User: The target is a nucleotidyltransferase substrate binding protein from Pseudomonadota.

Target sequence: MDKIKTDNLRKAQNTFERFRQDMKTDRDQAGAVQAFEFCYELSWKLMKRVLESQGQETGSPKDTFRKAALEKLIDDPEIWFEFQKKRNLTTHTYEQEILKEIVSSFDDFSLEIQRRLERVEELMG

Starting nanobody, numbered sequentially along the chain: EVQLVESGGGLVQAGDSLRLSCTASGRISFFFAMAWFRQAPGKEREFVSVIALSNGKTDYADSVRGRFSISADSAKNTVYLQMNSLKPEDTAVYYCAVAFVLDDDLTTDEEFVRHWGQGTQVTVSS

Co-folded model of the target and the binder:
Amino acid sequence: MDKIKTDNLRKAQNTFERFRQDMKTDRDQAGAVQAFEFCYELSWKLMKRVLESQGQETGSPKDTFRKAALEKLIDDPEIWFEFQKKRNLTTHTYEQEILKEIVSSFDDFSLEIQRRLERVEELMG
Amino acid sequence: EVQLVESGGGLVQAGDSLRLSCTASGRISFFFAMAWFRQAPGKEREFVSVIALSNGKTDYADSVRGRFSISADSAKNTVYLQMNSLKPEDTAVYYCAVAFVLDDDLTTDEEFVRHWGQGTQVTVSS
């Protein structure tokens, strides 16, 4: 069984928090969006690795989130479905309305990433 | 869509120097870095060197530190890897990569690579 590591997600989390702390410039906003994208992808892959270590198969991100909720890795898969929608918008951030919609999820995303890290680390301990 | 094209590989003798180039087609945002990885036969791909596009900060794998030097020419959208004092163990396919810069330590890992080049072969004979 492969060891599950959270180091890369924690590094991505730290970078996300650094960029979003002061998003007054287009540059800082773009950095925060890119960090959000990596945090989302690493979180989904982390959940997938945890579920597979428990003998489950996972396919799509949505399948992963449903199974993660059933295994109590996350509280509510609908929150992660919303993050997926925001992640899919990141390819179109040149529009201010799209950028604003993505950024509106950052407070909730920040809390959820921390909860994910804590729960995975508890399982490893 | 960003495409990366490496050049400059070849066959050289131990102790020789070689300079690799990687040119990006398309826009690369400042919060990315350009990096070199390499894969020797039968081994996993490993980090070689990285340069942050925002400030020019560089880092190197311990195995090449002091022998290899990475640099960038932003006007040409090109990064270079100067490889001096080449050894047979440097034999590998060298890959250019665009990677997200995560922290002050200029951390680079395959998980943070957004784009890969096709690779260029470097062979160092004894």
């Amino acid at each position: 069984m492969d060891k599950i590591k959270t180091d890369n997600l924690r590094k991505a989390q730290n970078t996300f928090e650094r960029f979003r702390q002061d998003m007054k410039t287009d540059r800082d906003q773009a950095g925060a969006v890119q960090a959000f994208e990596f945090c989302y992808e690493l979180s989904w892959k982390l959940m997938k690795r945890v579920l597979e270590s428990q003998g489950q198969e996972t396919g799509s991100p949505k399948d992963t989130f449903r199974k993660a909720a059933l295994e109590k890795l996350i509280d509510d898969p609908e929150i992660w479905f919303e993050f997926q929608k925001k992640r899919n918008l990141t390819t179109h951030t040149y529009e201010q309305e799209i950028l604003k919609e993505i950024v509106s999820s950052f407070d909730d995303f920040s809390l959820e990433i921390q909860r994910r890290l804590e729960r995975v680390e508890e399982l490893m301990g | 869509e960003v495409q990366l094209v490496e050049s400059g590989g070849g066959l050289v003798q131990a102790g020789d120097s070689l300079r690799l180039s990687c040119t990006a087609s398309g826009r690369i945002s400042f919060f990315f870095a350009m990096a070199w990885f390499r894969q020797a036969p039968g081994k996993e791909r490993e980090f070689v060197s990285v340069i942050a596009l925002s400030n020019g900060k560089t880092d190197y794998a311990d195995s090449v530190r002091g022998r290899f030097s990475i640099s960038a020419d932003s006007a040409k959208n090109t990064v270079y890897l100067q490889m001096n004092s080449l050894k047979p163990e440097d034999t590998a396919v060298y890959y250019c990569a665009v990677a997200f810069v995560l922290d002050d330590d200029l951390t680079t890992d395959e998980e943070f690579v957004r784009h890969w080049g096709q690779g260029t072969q470097v062979t160092v004979s004894s």

All structures and binding effects here are computed estimates that experiments would have to confirm.

For the first step, does R114I make the nanobody bind better?

Advisor: No, it is predicted to bind worse. R114, in CDR3, forms a salt bridge with target E37. Isoleucine cannot supply that charge, which probably matters, though the variant has no reliable pose to inspect.

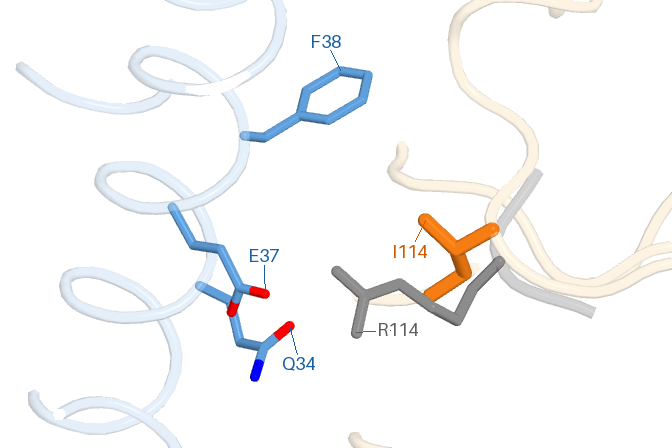
R114I near target Q34, E37 and F38, with the old side chain gray, the new one orange and target residues blue. In every panel, a dashed line is a polar contact in that particular model; the description keeps to bonds found in a majority of the models.

User: Determine whether binding rises after L102F in CDR3.

Advisor: No, predicted binding stays about flat. The leucine rests against target K11, and the ring also reaches A12 and T15, apparently to no benefit.

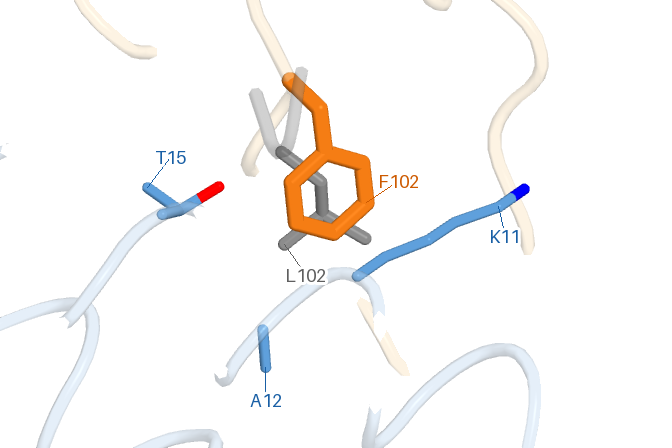
L102F beside target K11, A12 and T15.

User: If F30W in CDR1 were the only change, would binding remain the same?

Advisor: Yes, about the same in the prediction. Tryptophan keeps the contact with target R27 and adds F19, but the larger ring brings no clear gain.

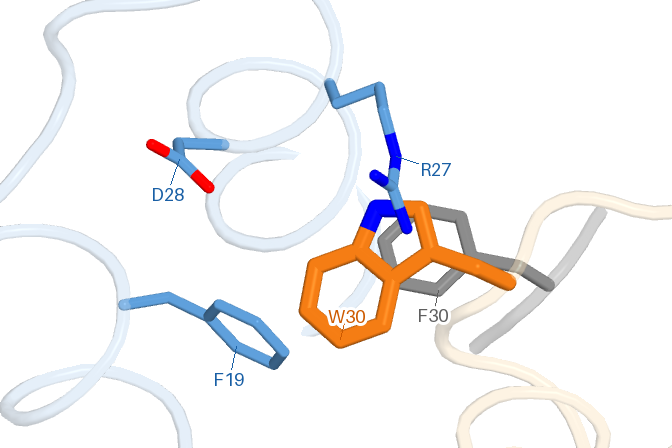
F30W with target F19, R27 and D28.

User: Do E111I and R114V together improve binding?

Advisor: No, predicted binding is far worse. In CDR3, E111 hydrogen-bonds to target N8 and lies against L42, while R114 pairs with target E37. Hydrophobic replacements can make neither polar bond, and no dependable pose emerges. The share due to E111I is unknown.

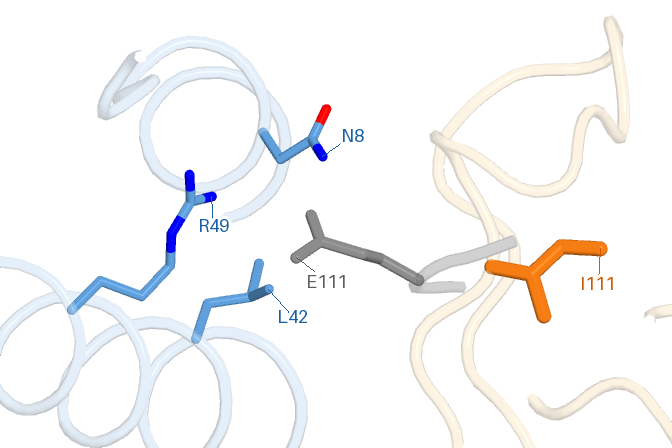
E111I near target N8, L42 and R49.

User: Determine whether binding rises with F100Y and F112L, both in CDR3.

Advisor: No, it is expected to stay roughly level. F100 covers target T15, Q34, A35 and F38, whereas tyrosine keeps only F38. F112 meets target N8, F38 and L42, and leucine keeps only N8. New contacts may compensate: the nanobody's F31 backbone bonds to target Q34, and its L102 reaches target F38.

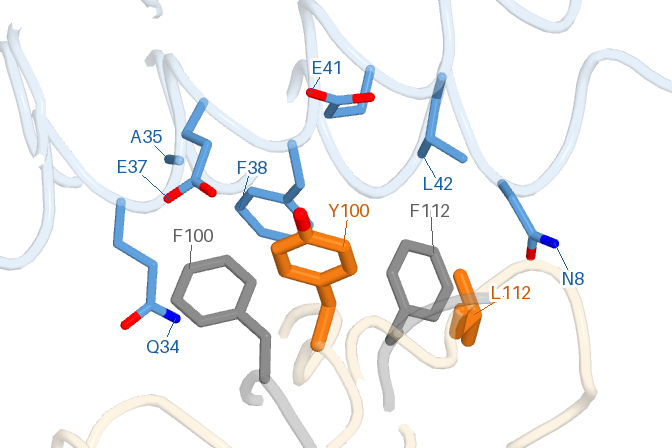
F100Y and F112L among target N8, Q34, A35, F38 and L42.

User: With F31I alone, in CDR1, would binding hold steady?

Advisor: Yes, the prediction hardly moves. F31 spans target F19, A30, G31 and Q34. Isoleucine retains just Q34, while the nanobody's L102 picks up target T15. A ring seems dispensable here.

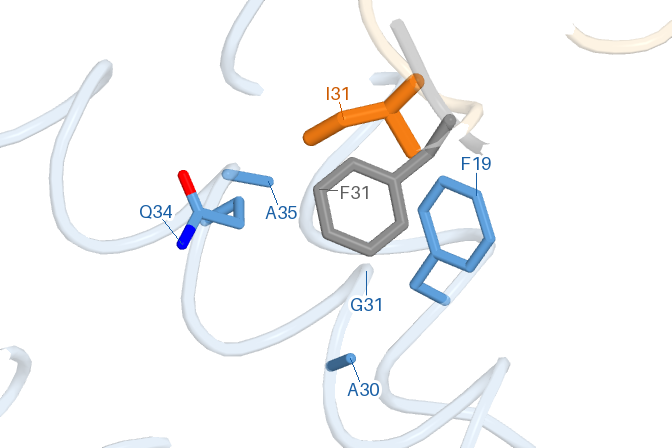
F31I beside target F19, A30, G31 and Q34.

User: Does F30Q make it bind better?

Advisor: Yes, predicted binding goes up, and this becomes the template, the design that further substitutions build on. Phenylalanine only leans on target R27, while glutamine also hydrogen-bonds to it, suggesting that the arginine prefers a polar partner. The nanobody's F31 also gains contact with R27, and its D109 with target N8.

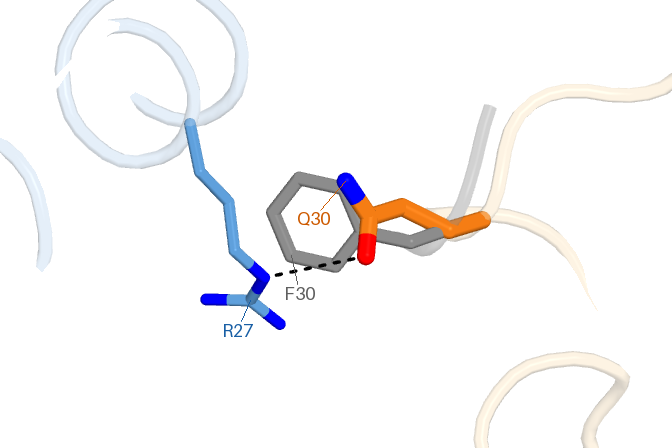
F30Q next to target R27.

User: Determine whether binding rises after F32I in CDR1 and D109E in CDR3.

Advisor: No, it is predicted to fall. F32 sits against target Q34 and F38, but isoleucine only grazes Q34. Glutamate keeps D109's hydrogen bond to target N8 without its packing, and the nanobody's F100 loses target T15 and A35. Looser packing is a plausible cause, though neither substitution can be singled out.

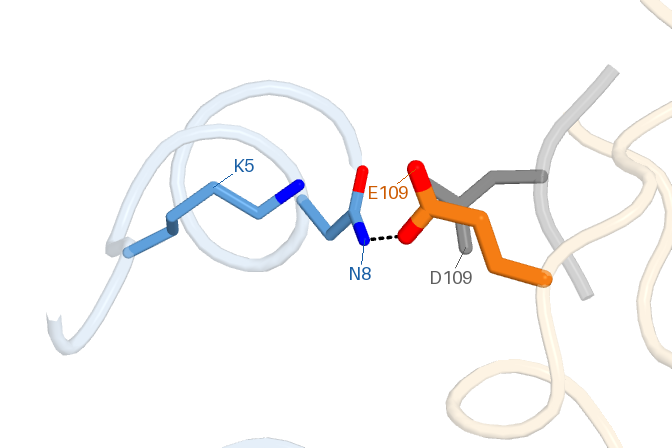
D109E near target K5 and N8.

User: If F112L were the only difference from the template, would binding remain the same?

Advisor: Yes, predicted binding is essentially unchanged. Leucine gives up target L42 but holds N8 and F38, so a smaller hydrophobic side chain appears sufficient.

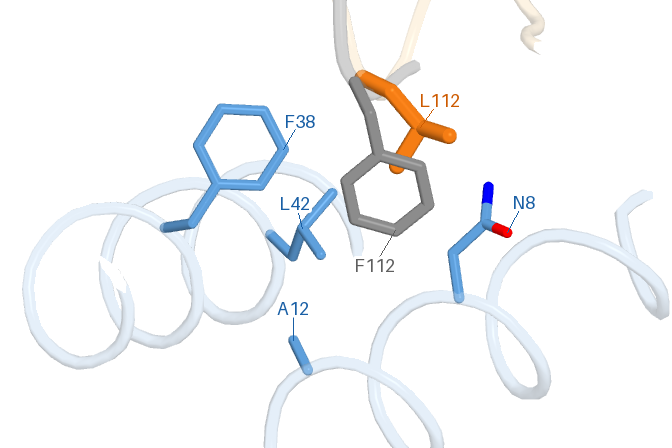
F112L with target N8, A12, F38 and L42.

User: Does F32D help binding?

Advisor: No, it is predicted to bind much worse. Aspartate puts a small charged group where a ring meets target Q34 and F38. That probably suits the patch poorly, but the pose is too uncertain to confirm it.

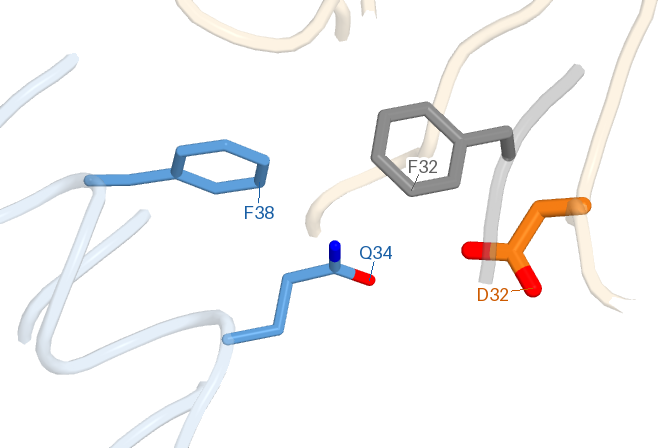
F32D near target Q34 and F38.

User: Determine whether binding rises after L102V.

Advisor: Yes, predicted binding rises sharply, and this is the new template. Leucine touches target K11 and A12. Valine keeps K11, and its backbone hydrogen-bonds to target T15. The shorter, branched side chain may let the loop settle against the helix in a way that leucine and phenylalanine do not.

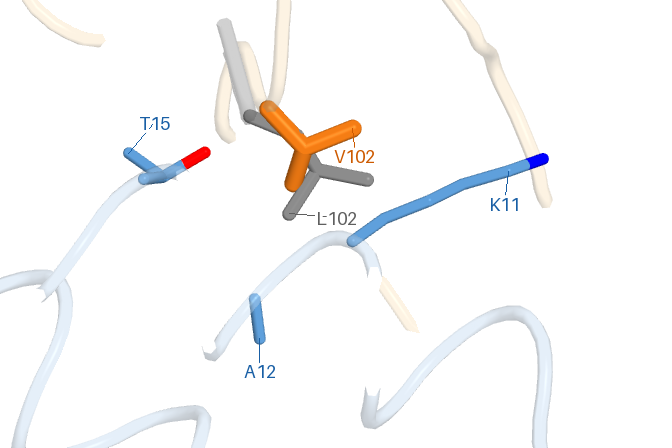
L102V beside target K11, A12 and T15.

User: With D103W and F112Y, both in CDR3, would binding stay the same?

Advisor: No, it is expected to decrease. D103 only brushes target K11, T15 and R18, whereas tryptophan packs against T15 and R18 and makes a backbone bond to T15. Tyrosine keeps F112's contacts and adds hydrogen bonding to target N8. The nanobody's F32 and R114 lose target F38, but with so much gained, the contacts do not readily explain the decline.

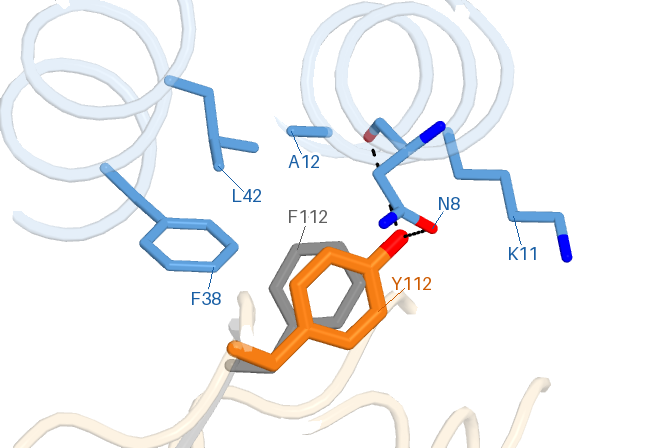
F112Y among target N8, K11, A12, F38 and L42.

User: Does F31G strengthen binding?

Advisor: No, predicted binding drops steeply. F31 lies across target F19, R27, A30 and G31, while glycine makes no lasting contact. The nanobody's Q30 also loses its hydrogen bond to target R27. Since isoleucine is tolerated in an earlier template, the position seems to need hydrophobic bulk, perhaps partly to steady the loop.

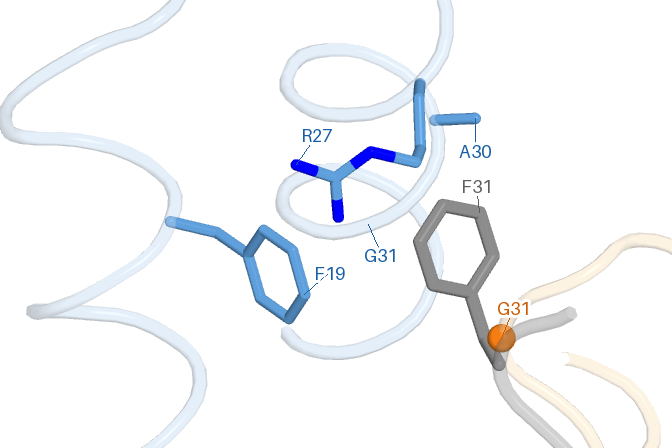
F31G with target F19, R27, A30 and G31.

User: Determine whether binding rises after V102G and D109N.

Advisor: No, it falls a long way in the prediction. Glycine loses valine's contact with target K11 and the backbone bond to T15, merely skimming T15 and F19. Asparagine keeps D109's hydrogen bond to target N8 but loses its packing and charge. Glycine may leave the loop too loose, though the two effects cannot be separated.

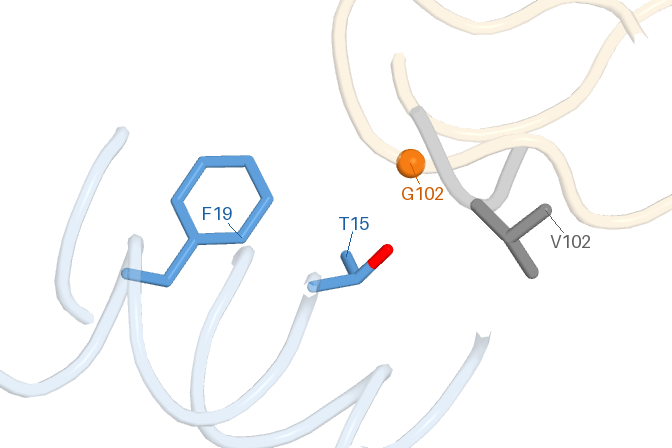
V102G near target T15 and F19, with the old nanobody laid onto the new pose.

User: If S29Y and Q30D in CDR1 were the only differences from the template, would binding remain the same?

Advisor: No, it is predicted to increase, and both are carried forward. S29 has no stable contact, while tyrosine lies against target R27 and A30. Aspartate replaces glutamine's hydrogen bond to R27 with a salt bridge. Arginine suits both an aromatic neighbor and an opposite charge, so either substitution could contribute.

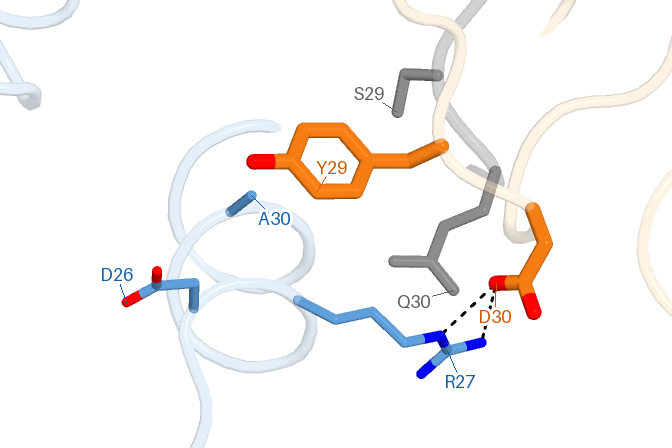
S29Y and Q30D beside target D26, R27 and A30.

User: Do F100D and F112R make it bind better?

Advisor: No, predicted binding is far weaker. F100 covers target T15, F19, Q34, A35 and F38, and aspartate retains only F38. Arginine hydrogen-bonds to target N8, but loses F112's contact with L42 and brings positive charge close to target K11. Charges on this largely hydrophobic surface are probably costly, though the blame cannot be divided.

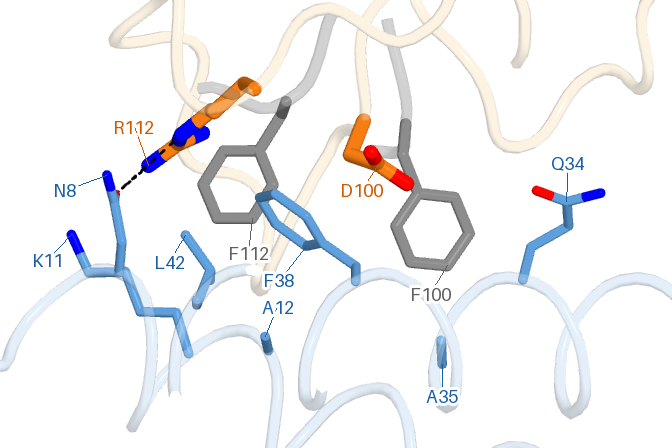
F100D and F112R among target N8, K11, Q34, A35, F38 and L42.

User: Which design is best overall?

Advisor: The one carrying S29Y, F30D and L102V relative to the start. It is predicted to bind far better than the starting nanobody, and its interface is modelled with confidence.

Final sequence: EVQLVESGGGLVQAGDSLRLSCTASGRIYDFFAMAWFRQAPGKEREFVSVIALSNGKTDYADSVRGRFSISADSAKNTVYLQMNSLKPEDTAVYYCAVAFVVDDDLTTDEEFVRHWGQGTQVTVSS

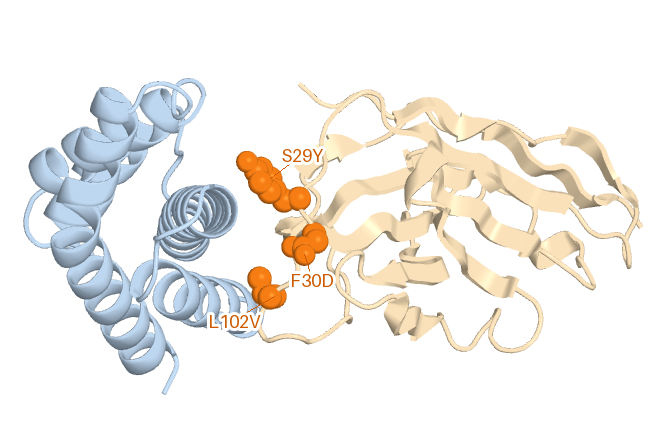
The final complex, with the target pale blue, the nanobody pale orange and side chains that differ from the start as orange spheres.

User: What does this target want from a binder?

Advisor: The predictions favor hydrophobic cover over the helical face around target F19, Q34 and F38, with polar partners around it. The nanobody's F31, F32, F100 and F112 supply that cover. Isoleucine at 31 and leucine at 112 are tolerated, as is tyrosine at 100 alongside that leucine, while 32 is best left as phenylalanine.

In CDR1, they favor a hydrogen-bonding or acidic residue at 30 facing target R27, with Y29 and D30 the best pairing tried. In CDR3, they favor a compact valine at 102 against target K11 and T15, and keeping R114 opposite target E37. D109 and E111 bond to target N8, and D104 pairs with target R18, though none of these three is changed on its own.

The predictions argue against glycine at 31, aspartate at 32 and a hydrophobic residue at 114. On the evidence of paired substitutions only, they also disfavor glycine at 102 and charges at 100 and 112. Enlarging a side chain just to add contacts, as in F30W or L102F, brings no predicted gain.